# Mutating a nanobody against the archaeal protein GKC02_04435

The target is GKC02_04435, an archaeal UPF0201 protein, and the sequence used may cover just one domain. The site is a surface of β-strands and neighbouring loops, where nonpolar side chains lie among charged ones. The binder is a nanobody (VHH).

Target sequence: MPQVTVRVSCFPTEDPEKVKQAILNIFPGSAFEKGETGYFAKTTSLERFKEVLRDLRILDTARTRLLKGREGNRTAFALNKQVAYVGKVSFVEERLALGSIDVVIDDVELGAVIDDIAPKTVDGEIP

Starting nanobody: QVQLVESGGGLVQPGRSLRLSCAASGYISSFYEMAWYRQAPGKQRELVASIFAGIITNYADSVKGRFTISRDNGKNTVYLQMNSLKPEDTAVYYCNVGLGEYWGQGTQVTVSS

Here is the predicted structure of the unmutated complex.
Amino acid sequence: MPQVTVRVSCFPTEDPEKVKQAILNIFPGSAFEKGETGYFAKTTSLERFKEVLRDLRILDTARTRLLKGREGNRTAFALNKQVAYVGKVSFVEERLALGSIDVVIDDVELGAVIDDIAPKTVDGEIP
Amino acid sequence: QVQLVESGGGLVQPGRSLRLSCAASGYISSFYEMAWYRQAPGKQRELVASIFAGIITNYADSVKGRFTISRDNGKNTVYLQMNSLKPEDTAVYYCNVGLGEYWGQGTQVTVSS
Repeated sequence: MPQVTVRVSCFPTEDPEKVKQAILNIFPGSAFEKGETGYFAKTTSLERFKEVLRDLRILDTARTRLLKGREGNRTAFALNKQVAYVGKVSFVEERLALGSIDVVIDDVELGAVIDDIAPKTVDGEIP
Repeated sequence: QVQLVESGGGLVQPGRSLRLSCAASGYISSFYEMAWYRQAPGKQRELVASIFAGIITNYADSVKGRFTISRDNGKNTVYLQMNSLKPEDTAVYYCNVGLGEYWGQGTQVTVSS
């Protein structure tokens, strides 16, 4: 099963419940651990994440980002917190010191996991 | 519970290098963020560098290109390689785990002629 690990900062001006909800919108069922300045979360489910990517029709973007962030059996990427709060996905290129959802997916068969999340498309369609 | 022990600080001349180490007792999974903070006299503690899940790194703008954070896979040790040190880097450097959950006691770095 894939291991999904999430880190998010929660600044004093932010509502902690909204910050946690942003993660739950994309990774429902995540178990949280609180730090002083934010949260860690983990789950083994990618099903909602996959659904959102397909609904937004951003599989090519997602695949590019997952491959770019790959190091061995892990891939890392960052998501926009405010976009996640409304149940959507937007990848961020630079990890902001103050304001992203950082995600790591770890699996011994990561290539197959990436293909399942964001399959290669032909003319904008899955073959 | 986790205990953090920093080492590697000292007095050095500008332009020289130091390598800080932080050894953690107990288990720290790849789930936790490990970080270096610093605090100069009369200033607030600031993030210097962080590493999440062993691969995602962030740096303060003032140290980018000069400092490198790394983590020893298979050991609970995080490092800060500090190159091209400047007097402005003078501070007590603290190891942090878990977004502020655990802190070390700090190690002094002094950069002076």

Numbering is sequential along each chain, rather than following an antibody scheme. All structures and binding outcomes here come from a prediction model, not from measurement.

At the start, the nanobody's CDR1 lies against target Thr5, Arg7, Glu33 and Phe40. CDR2 covers the strands around target Ala76 and Val104, and CDR3 meets the target loop around Glu36. Every mutation is in the nanobody, and each trial is compared with the baseline, the best design so far.

## Trial 1: S30E

Q: Ser30 in CDR1 only grazes target Arg74. What happens with glutamate there?

A: The design ranks lower and is set aside. The model cannot place it confidently, so nothing shows whether the acid reaches the arginine. A nearby opposite charge is evidently not enough in this setting.

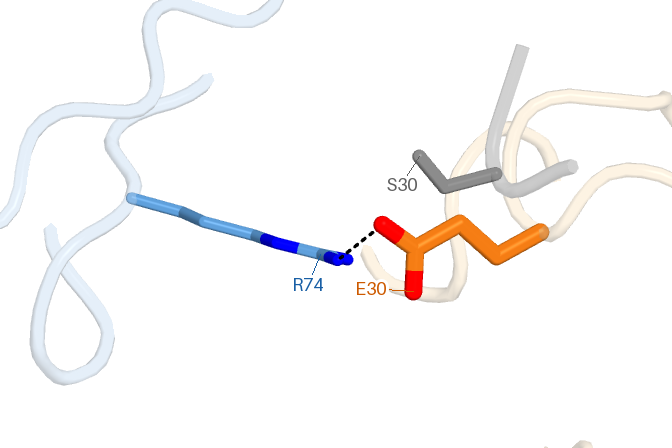
S30E beside target Arg74, with the old side chain gray, the new one orange and target residues blue, as in all the close-ups. The close-ups each come from a single predicted structure, whose polar contacts are dashed; the text follows the consensus of the predictions, so the two can differ.

## Trial 2: Y32F, E33L, I56L

Q: In CDR1, Tyr32 hydrogen-bonds to target Glu33 and leans on target Phe40, while the nanobody's own Glu33 rests on Phe40 and forms a salt bridge with target Arg7. Ile56 in CDR2 touches target Ala76 and Asp102. How do phenylalanine, leucine and leucine fare, respectively?

A: Together they are predicted to improve binding, and they enter the baseline. Phe32 now lies on target Thr5 and Val104, Leu33 keeps contact with Arg7 and Phe40, and Leu56 extends to target Phe77 and Ala78. Nanobody Phe52 trades target Phe40 for Val103. Better nonpolar packing may outweigh the lost polar bonds, though no single mutation can be credited.

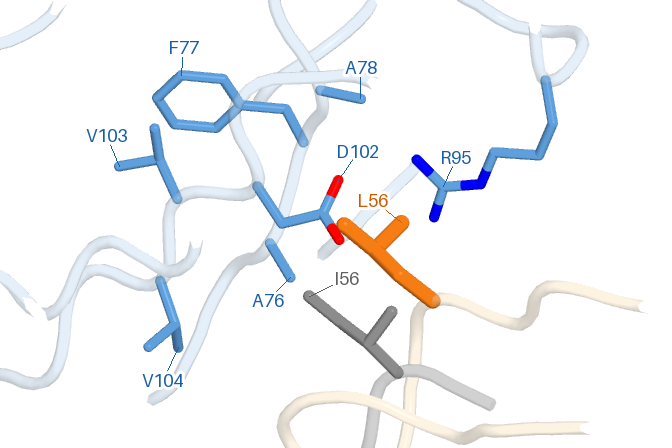
I56L among target Ala76, Phe77, Ala78 and Asp102.

## Trial 3: L56W

Q: Leu56 sits against target Ala76, Phe77, Ala78 and Asp102. What does tryptophan do here?

A: It ranks far lower, with no dependable binding position, and Leu56 stays. The rigid indole is probably too bulky for a spot where leucine already lies close against the strand.

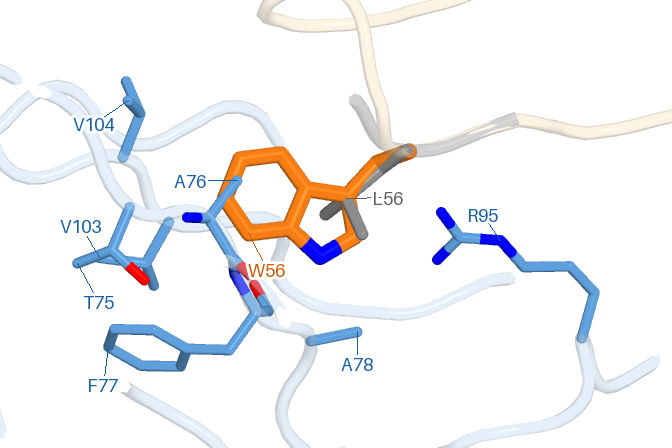
L56W overlaid on the baseline pose, near target Ala76, Phe77 and Ala78.

## Trial 4: F32N, G54N, L99R

Q: Phe32 rests on target Thr5 and Val104, and Gly54 in CDR2 brushes target Glu71. Leu99 in CDR3 contacts target Gly35, Gly38, Tyr39 and Phe40, with a backbone bond to Glu36. What follows from asparagines at 32 and 54 and arginine at 99?

A: The set is predicted to impair binding and is dropped. The nanobody docks differently: Asn32 hydrogen-bonds to the backbone of target Gly69, Asn54 bonds to target Asp102, and Arg99 just reaches Glu71. These contacts apparently do not repay the lost packing, but the three effects cannot be separated.

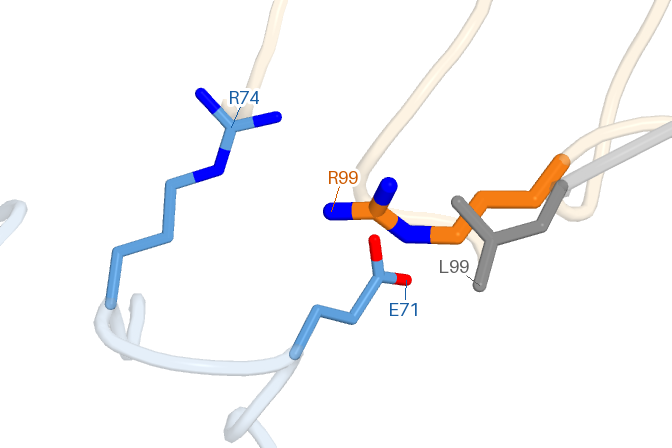
L99R near target Glu71 and Arg74, with the baseline nanobody overlaid on the variant's pose.

## Trial 5: F52Y

Q: Phe52 in CDR2 nestles among target Arg7, Asp102, Val103 and Val104. How does tyrosine compare?

A: Predicted binding is greatly impaired, so Phe52 remains. No reliable pose emerges. Tyrosine adds only a hydroxyl, which suggests that the ring's tip has little room or no suitable hydrogen-bond partner.

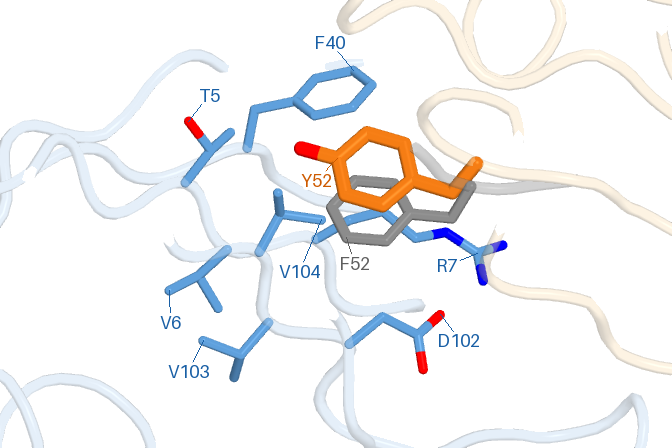
F52Y among target Arg7, Asp102, Val103 and Val104.

## Trial 6: G100T

Q: Gly100 in CDR3 lightly touches target Glu36. What is the effect of threonine?

A: The variant ranks much lower, its placement is uncertain, and glycine is kept. A branched side chain may crowd the target loop or prevent a backbone turn that glycine makes easily.

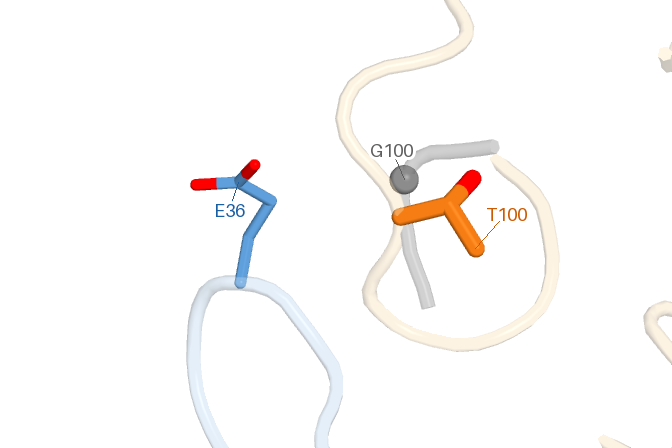
G100T next to target Glu36.

## Trial 7: L56P

Q: Leu56 covers target Ala76 through Ala78 and touches Asp102. What if it becomes proline?

A: Proline is predicted to impair binding severely and is not retained. The model settles on no clear pose. Proline reaches less far than leucine and constrains the backbone, either of which could spoil the fit.

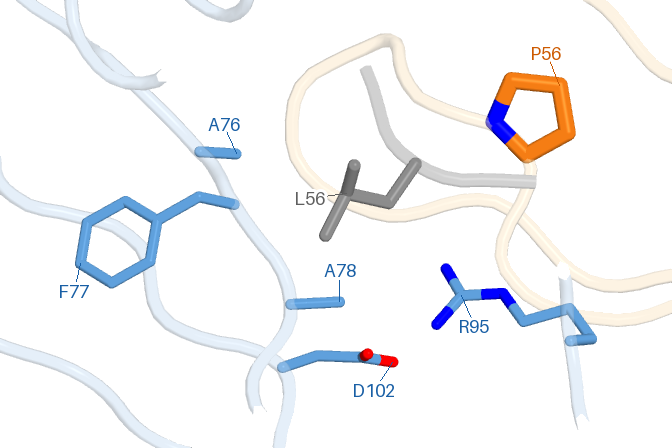
L56P overlaid on the baseline pose, near target Ala76, Phe77 and Ala78.

## Trial 8: F52E, G54R, L56R

Q: Phe52 and Leu56 flank target Asp102, with Phe52 also on Arg7, Val103 and Val104, and Gly54 skims target Glu71. How does CDR2 fare with glutamate at 52 and arginines at 54 and 56?

A: This design ranks far below the baseline, which stands. It has no trustworthy pose. Although opposite charges are nearby, losing the nonpolar side chains probably costs more than ion pairs could return. The blame cannot be divided among the mutations.

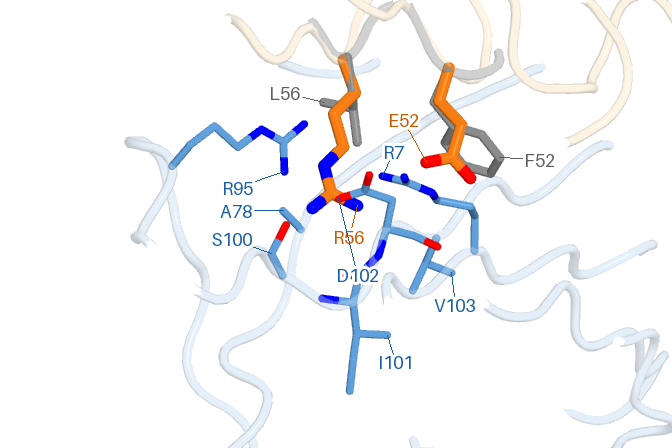
F52E and L56R overlaid on the baseline pose, near target Arg7, Arg95 and Asp102.

## Trial 9: L99D

Q: Leu99 lies along the target's Gly35 to Phe40 stretch, bonded backbone to backbone with Glu36. What does aspartate bring?

A: It is predicted to improve binding greatly and joins the baseline. Asp99 keeps the backbone bond, forms a salt bridge with target Arg7, and hydrogen-bonds to target Thr37 and the backbone of Glu36, Thr37 and Gly38. A short carboxylate seems well suited to accepting bonds from this loop while pairing with the arginine. Elsewhere, nanobody Asn58 gains a hydrogen bond to target Arg95, and nanobody Glu101 no longer sits near the like-charged target Glu33.

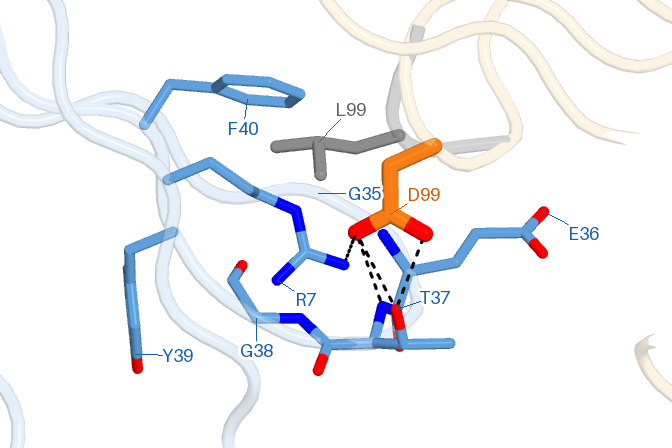
L99D with target Arg7, Glu36, Thr37 and Gly38.

## Trial 10: L33F, A53P, D99H

Q: Leu33 touches target Arg7 and Phe40. Ala53 in CDR2 touches target Val104 and makes a backbone hydrogen bond with Arg74. Asp99 engages Arg7 and the Glu36 loop. What comes of phenylalanine, proline and histidine, respectively?

A: The trio ranks far lower and is discarded, with no credible pose. Any of them could contribute: phenylalanine adds bulk, proline restricts the backbone, and histidine lacks aspartate's negative charge.

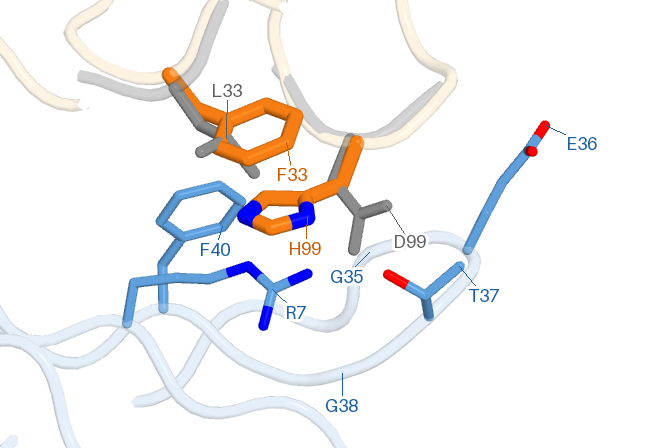
D99H and L33F overlaid on the baseline pose, near target Arg7, Glu36 and Phe40.

## Trial 11: T57P

Q: Thr57 in CDR2 has no persistent contact with the target. Does proline make a difference?

A: The design ranks higher and becomes the baseline. Pro57 only grazes target Arg95, too little to explain the gain. It may instead steady the backbone between nanobody Leu56 and Asn58, which both meet the target.

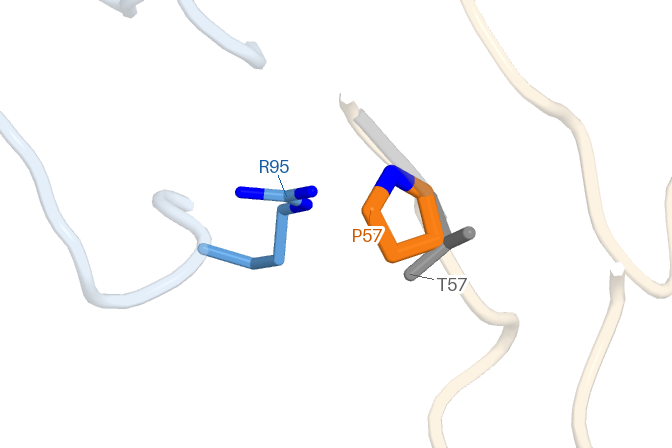
T57P near target Arg95.

## Trial 12: E101G

Q: Glu101 in CDR3 makes no lasting target contact. What happens with glycine?

A: The mutation is predicted to impair binding, so glutamate stays. Gly101 makes no steady contact either, and the interface offers no explanation.

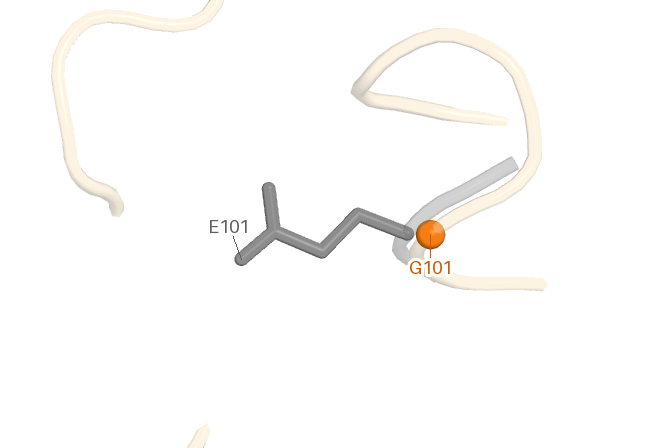
E101G, with no target residue close enough to draw.

## Trial 13: F52N

Q: Phe52 fits against target Arg7 and the strand from Asp102 to Val104. What about asparagine?

A: Asparagine ranks much lower and is rejected. Its pose is unresolved, but a small amide presumably cannot replace the ring's broad contact. Taken with tyrosine, this suggests the position needs both phenylalanine's size and its nonpolar character.

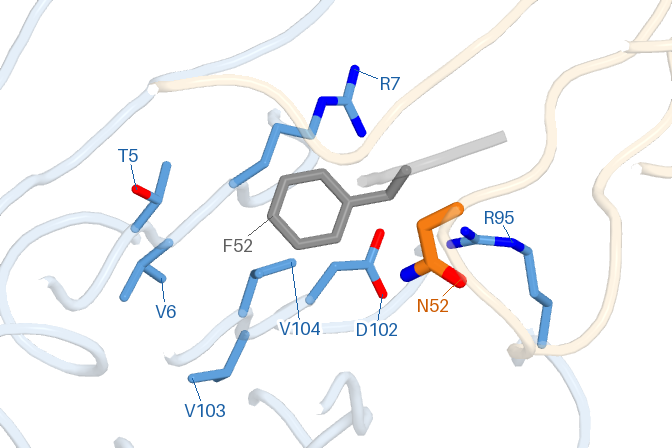
F52N among target Arg7, Asp102, Val103 and Val104.

## Trial 14: G98D

Q: Gly98 in CDR3 has no regular target contact. How does aspartate do?

A: The ranking is essentially unchanged, and the baseline keeps glycine. Asp98 brushes target Phe40 and nanobody Asp99 leans on target Arg7, but nanobody Glu101 comes near target Glu36. Small packing gains and charge repulsion may cancel.

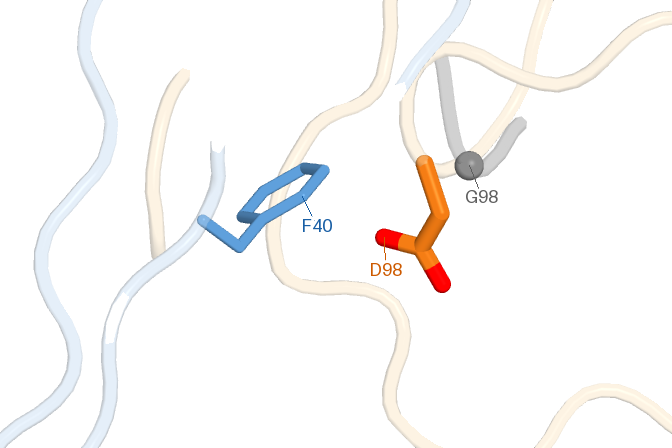
G98D beside target Phe40.

## Trial 15: S30E

Q: In the current baseline, Ser30 has no consistent target contact. What does glutamate do in this setting?

A: Predicted binding stays about the same, and the mutation is not adopted. Glu30 finds no steady partner. The contrast with trial 1 suggests its effect depends on the rest of the nanobody.

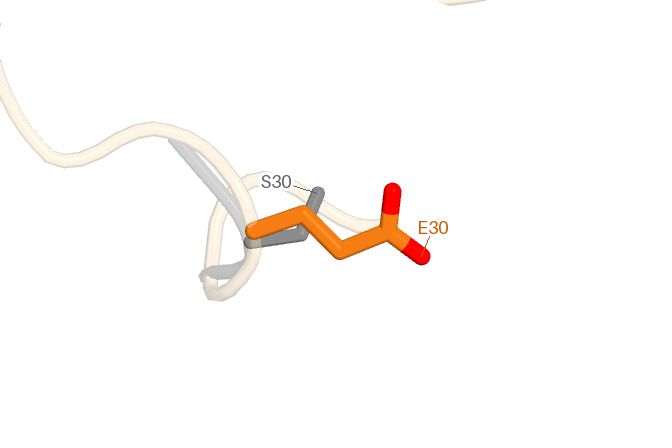
S30E, with no target residue within drawing range.

## Trial 16: L33F

Q: Leu33 rests on target Arg7 and Phe40. How does phenylalanine fare by itself?

A: It ranks far lower, so leucine is retained. Phe33 touches the same residues, so the contacts alone do not explain the drop. The ring may fit awkwardly beside Arg7, which nanobody Phe52 and Asp99 also engage.

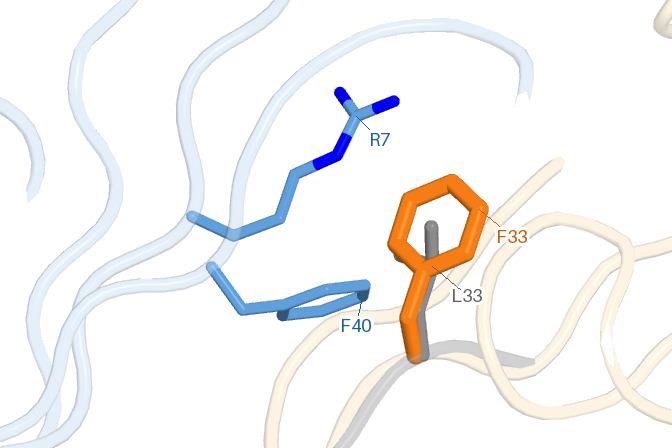
L33F against target Arg7 and Phe40.

## Trial 17: S30E, G98D, E101G

Q: Ser30, Gly98 and Glu101 all lack steady target contacts. What happens when they become glutamate, aspartate and glycine together?

A: The combination is predicted to improve binding and becomes the baseline, although none of its mutations helps alone. Glu30 forms a salt bridge with target Arg74, Asp98 rests on Phe40, and Gly101 grazes Glu36. Nanobody Phe52 also reaches target Thr5, and Asp99 lies against Arg7. Removing Glu101 may relieve the repulsion that accompanies Asp98 in trial 14, letting the nanobody settle more closely.

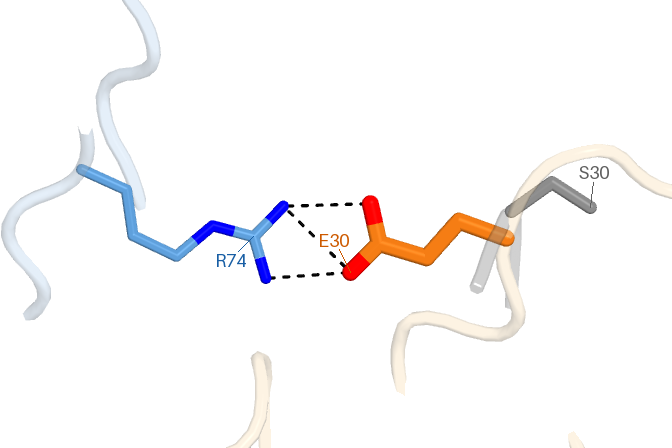
S30E beside target Arg74.

## Trial 18: I55L, L56M, D99E

Q: Ile55 in CDR2 contacts target Glu71, Arg74 and Ala76, and Leu56 contacts Ala76, Phe77 and Asp102. Asp99 bonds to target Arg7 and the Glu36 loop. How do leucine, methionine and glutamate compare, respectively?

A: These conservative mutations rank far lower and are not kept. Leu55 has the same partners, and Met56 adds target Ala78 and Arg95. Glu99, however, touches only Phe40, losing the salt bridge and loop hydrogen bonds. Nanobody Asn96 and Asp98 bond to Glu36 instead, and nanobody Arg71 is no longer near the like-charged target Arg74. Glutamate's extra length is a plausible cause of the drop, but it is not tested alone.

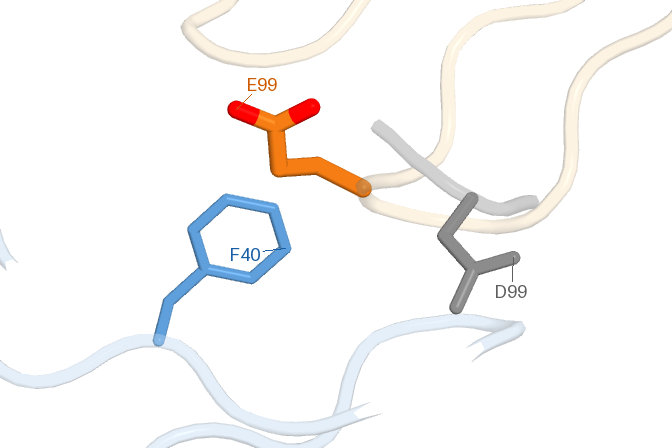
D99E near target Phe40, with the baseline nanobody overlaid on the variant's pose.

## The resulting design

The best design comes from trial 17 and carries S30E, Y32F, E33L, I56L, T57P, G98D, L99D and E101G. It ranks far higher than the start, and its interface is predicted with confidence.

Final nanobody: QVQLVESGGGLVQPGRSLRLSCAASGYISEFFLMAWYRQAPGKQRELVASIFAGILPNYADSVKGRFTISRDNGKNTVYLQMNSLKPEDTAVYYCNVDDGGYWGQGTQVTVSS

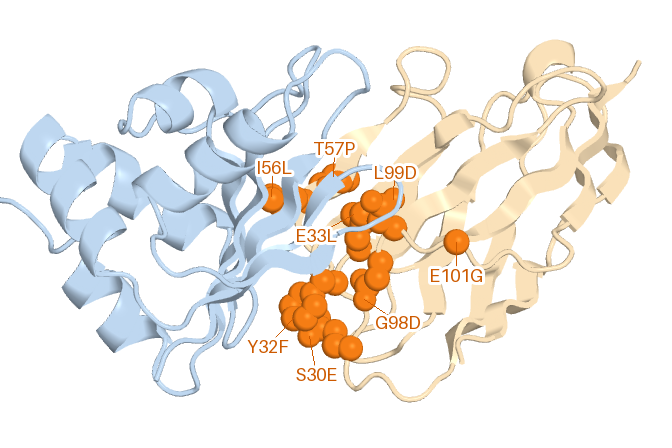
The whole final complex, with the target pale blue, the nanobody pale orange and side chains that differ from the start as orange spheres.

## What this target wants from a binder

The predictions favor closely fitted nonpolar side chains over the target's strands. Phe52 lies between target Arg7 and Val104, Phe32 on Thr5 and Val104, Leu33 on Arg7 and Phe40, and Ile55 and Leu56 around Ala76. Beside them, Ala53 makes a backbone bond with target Arg74, and Asn58 bonds to Arg95.

At position 99 they favor a short acid, aspartate, which pairs with target Arg7 and hydrogen-bonds into the Glu36 loop. Glycine is preferred to threonine at 100, and proline to threonine at 57. Glu30, Asp98 and Gly101 are favored as a group, but not singly.

The predictions argue against tyrosine or asparagine at 52, tryptophan or proline at 56, and phenylalanine at 33. Combinations that put charges into the nonpolar core of CDR2 or replace Asp99 also rank far lower. On this surface, matching a side chain's size and shape appears to matter more than enlarging it or simply offering an opposite charge.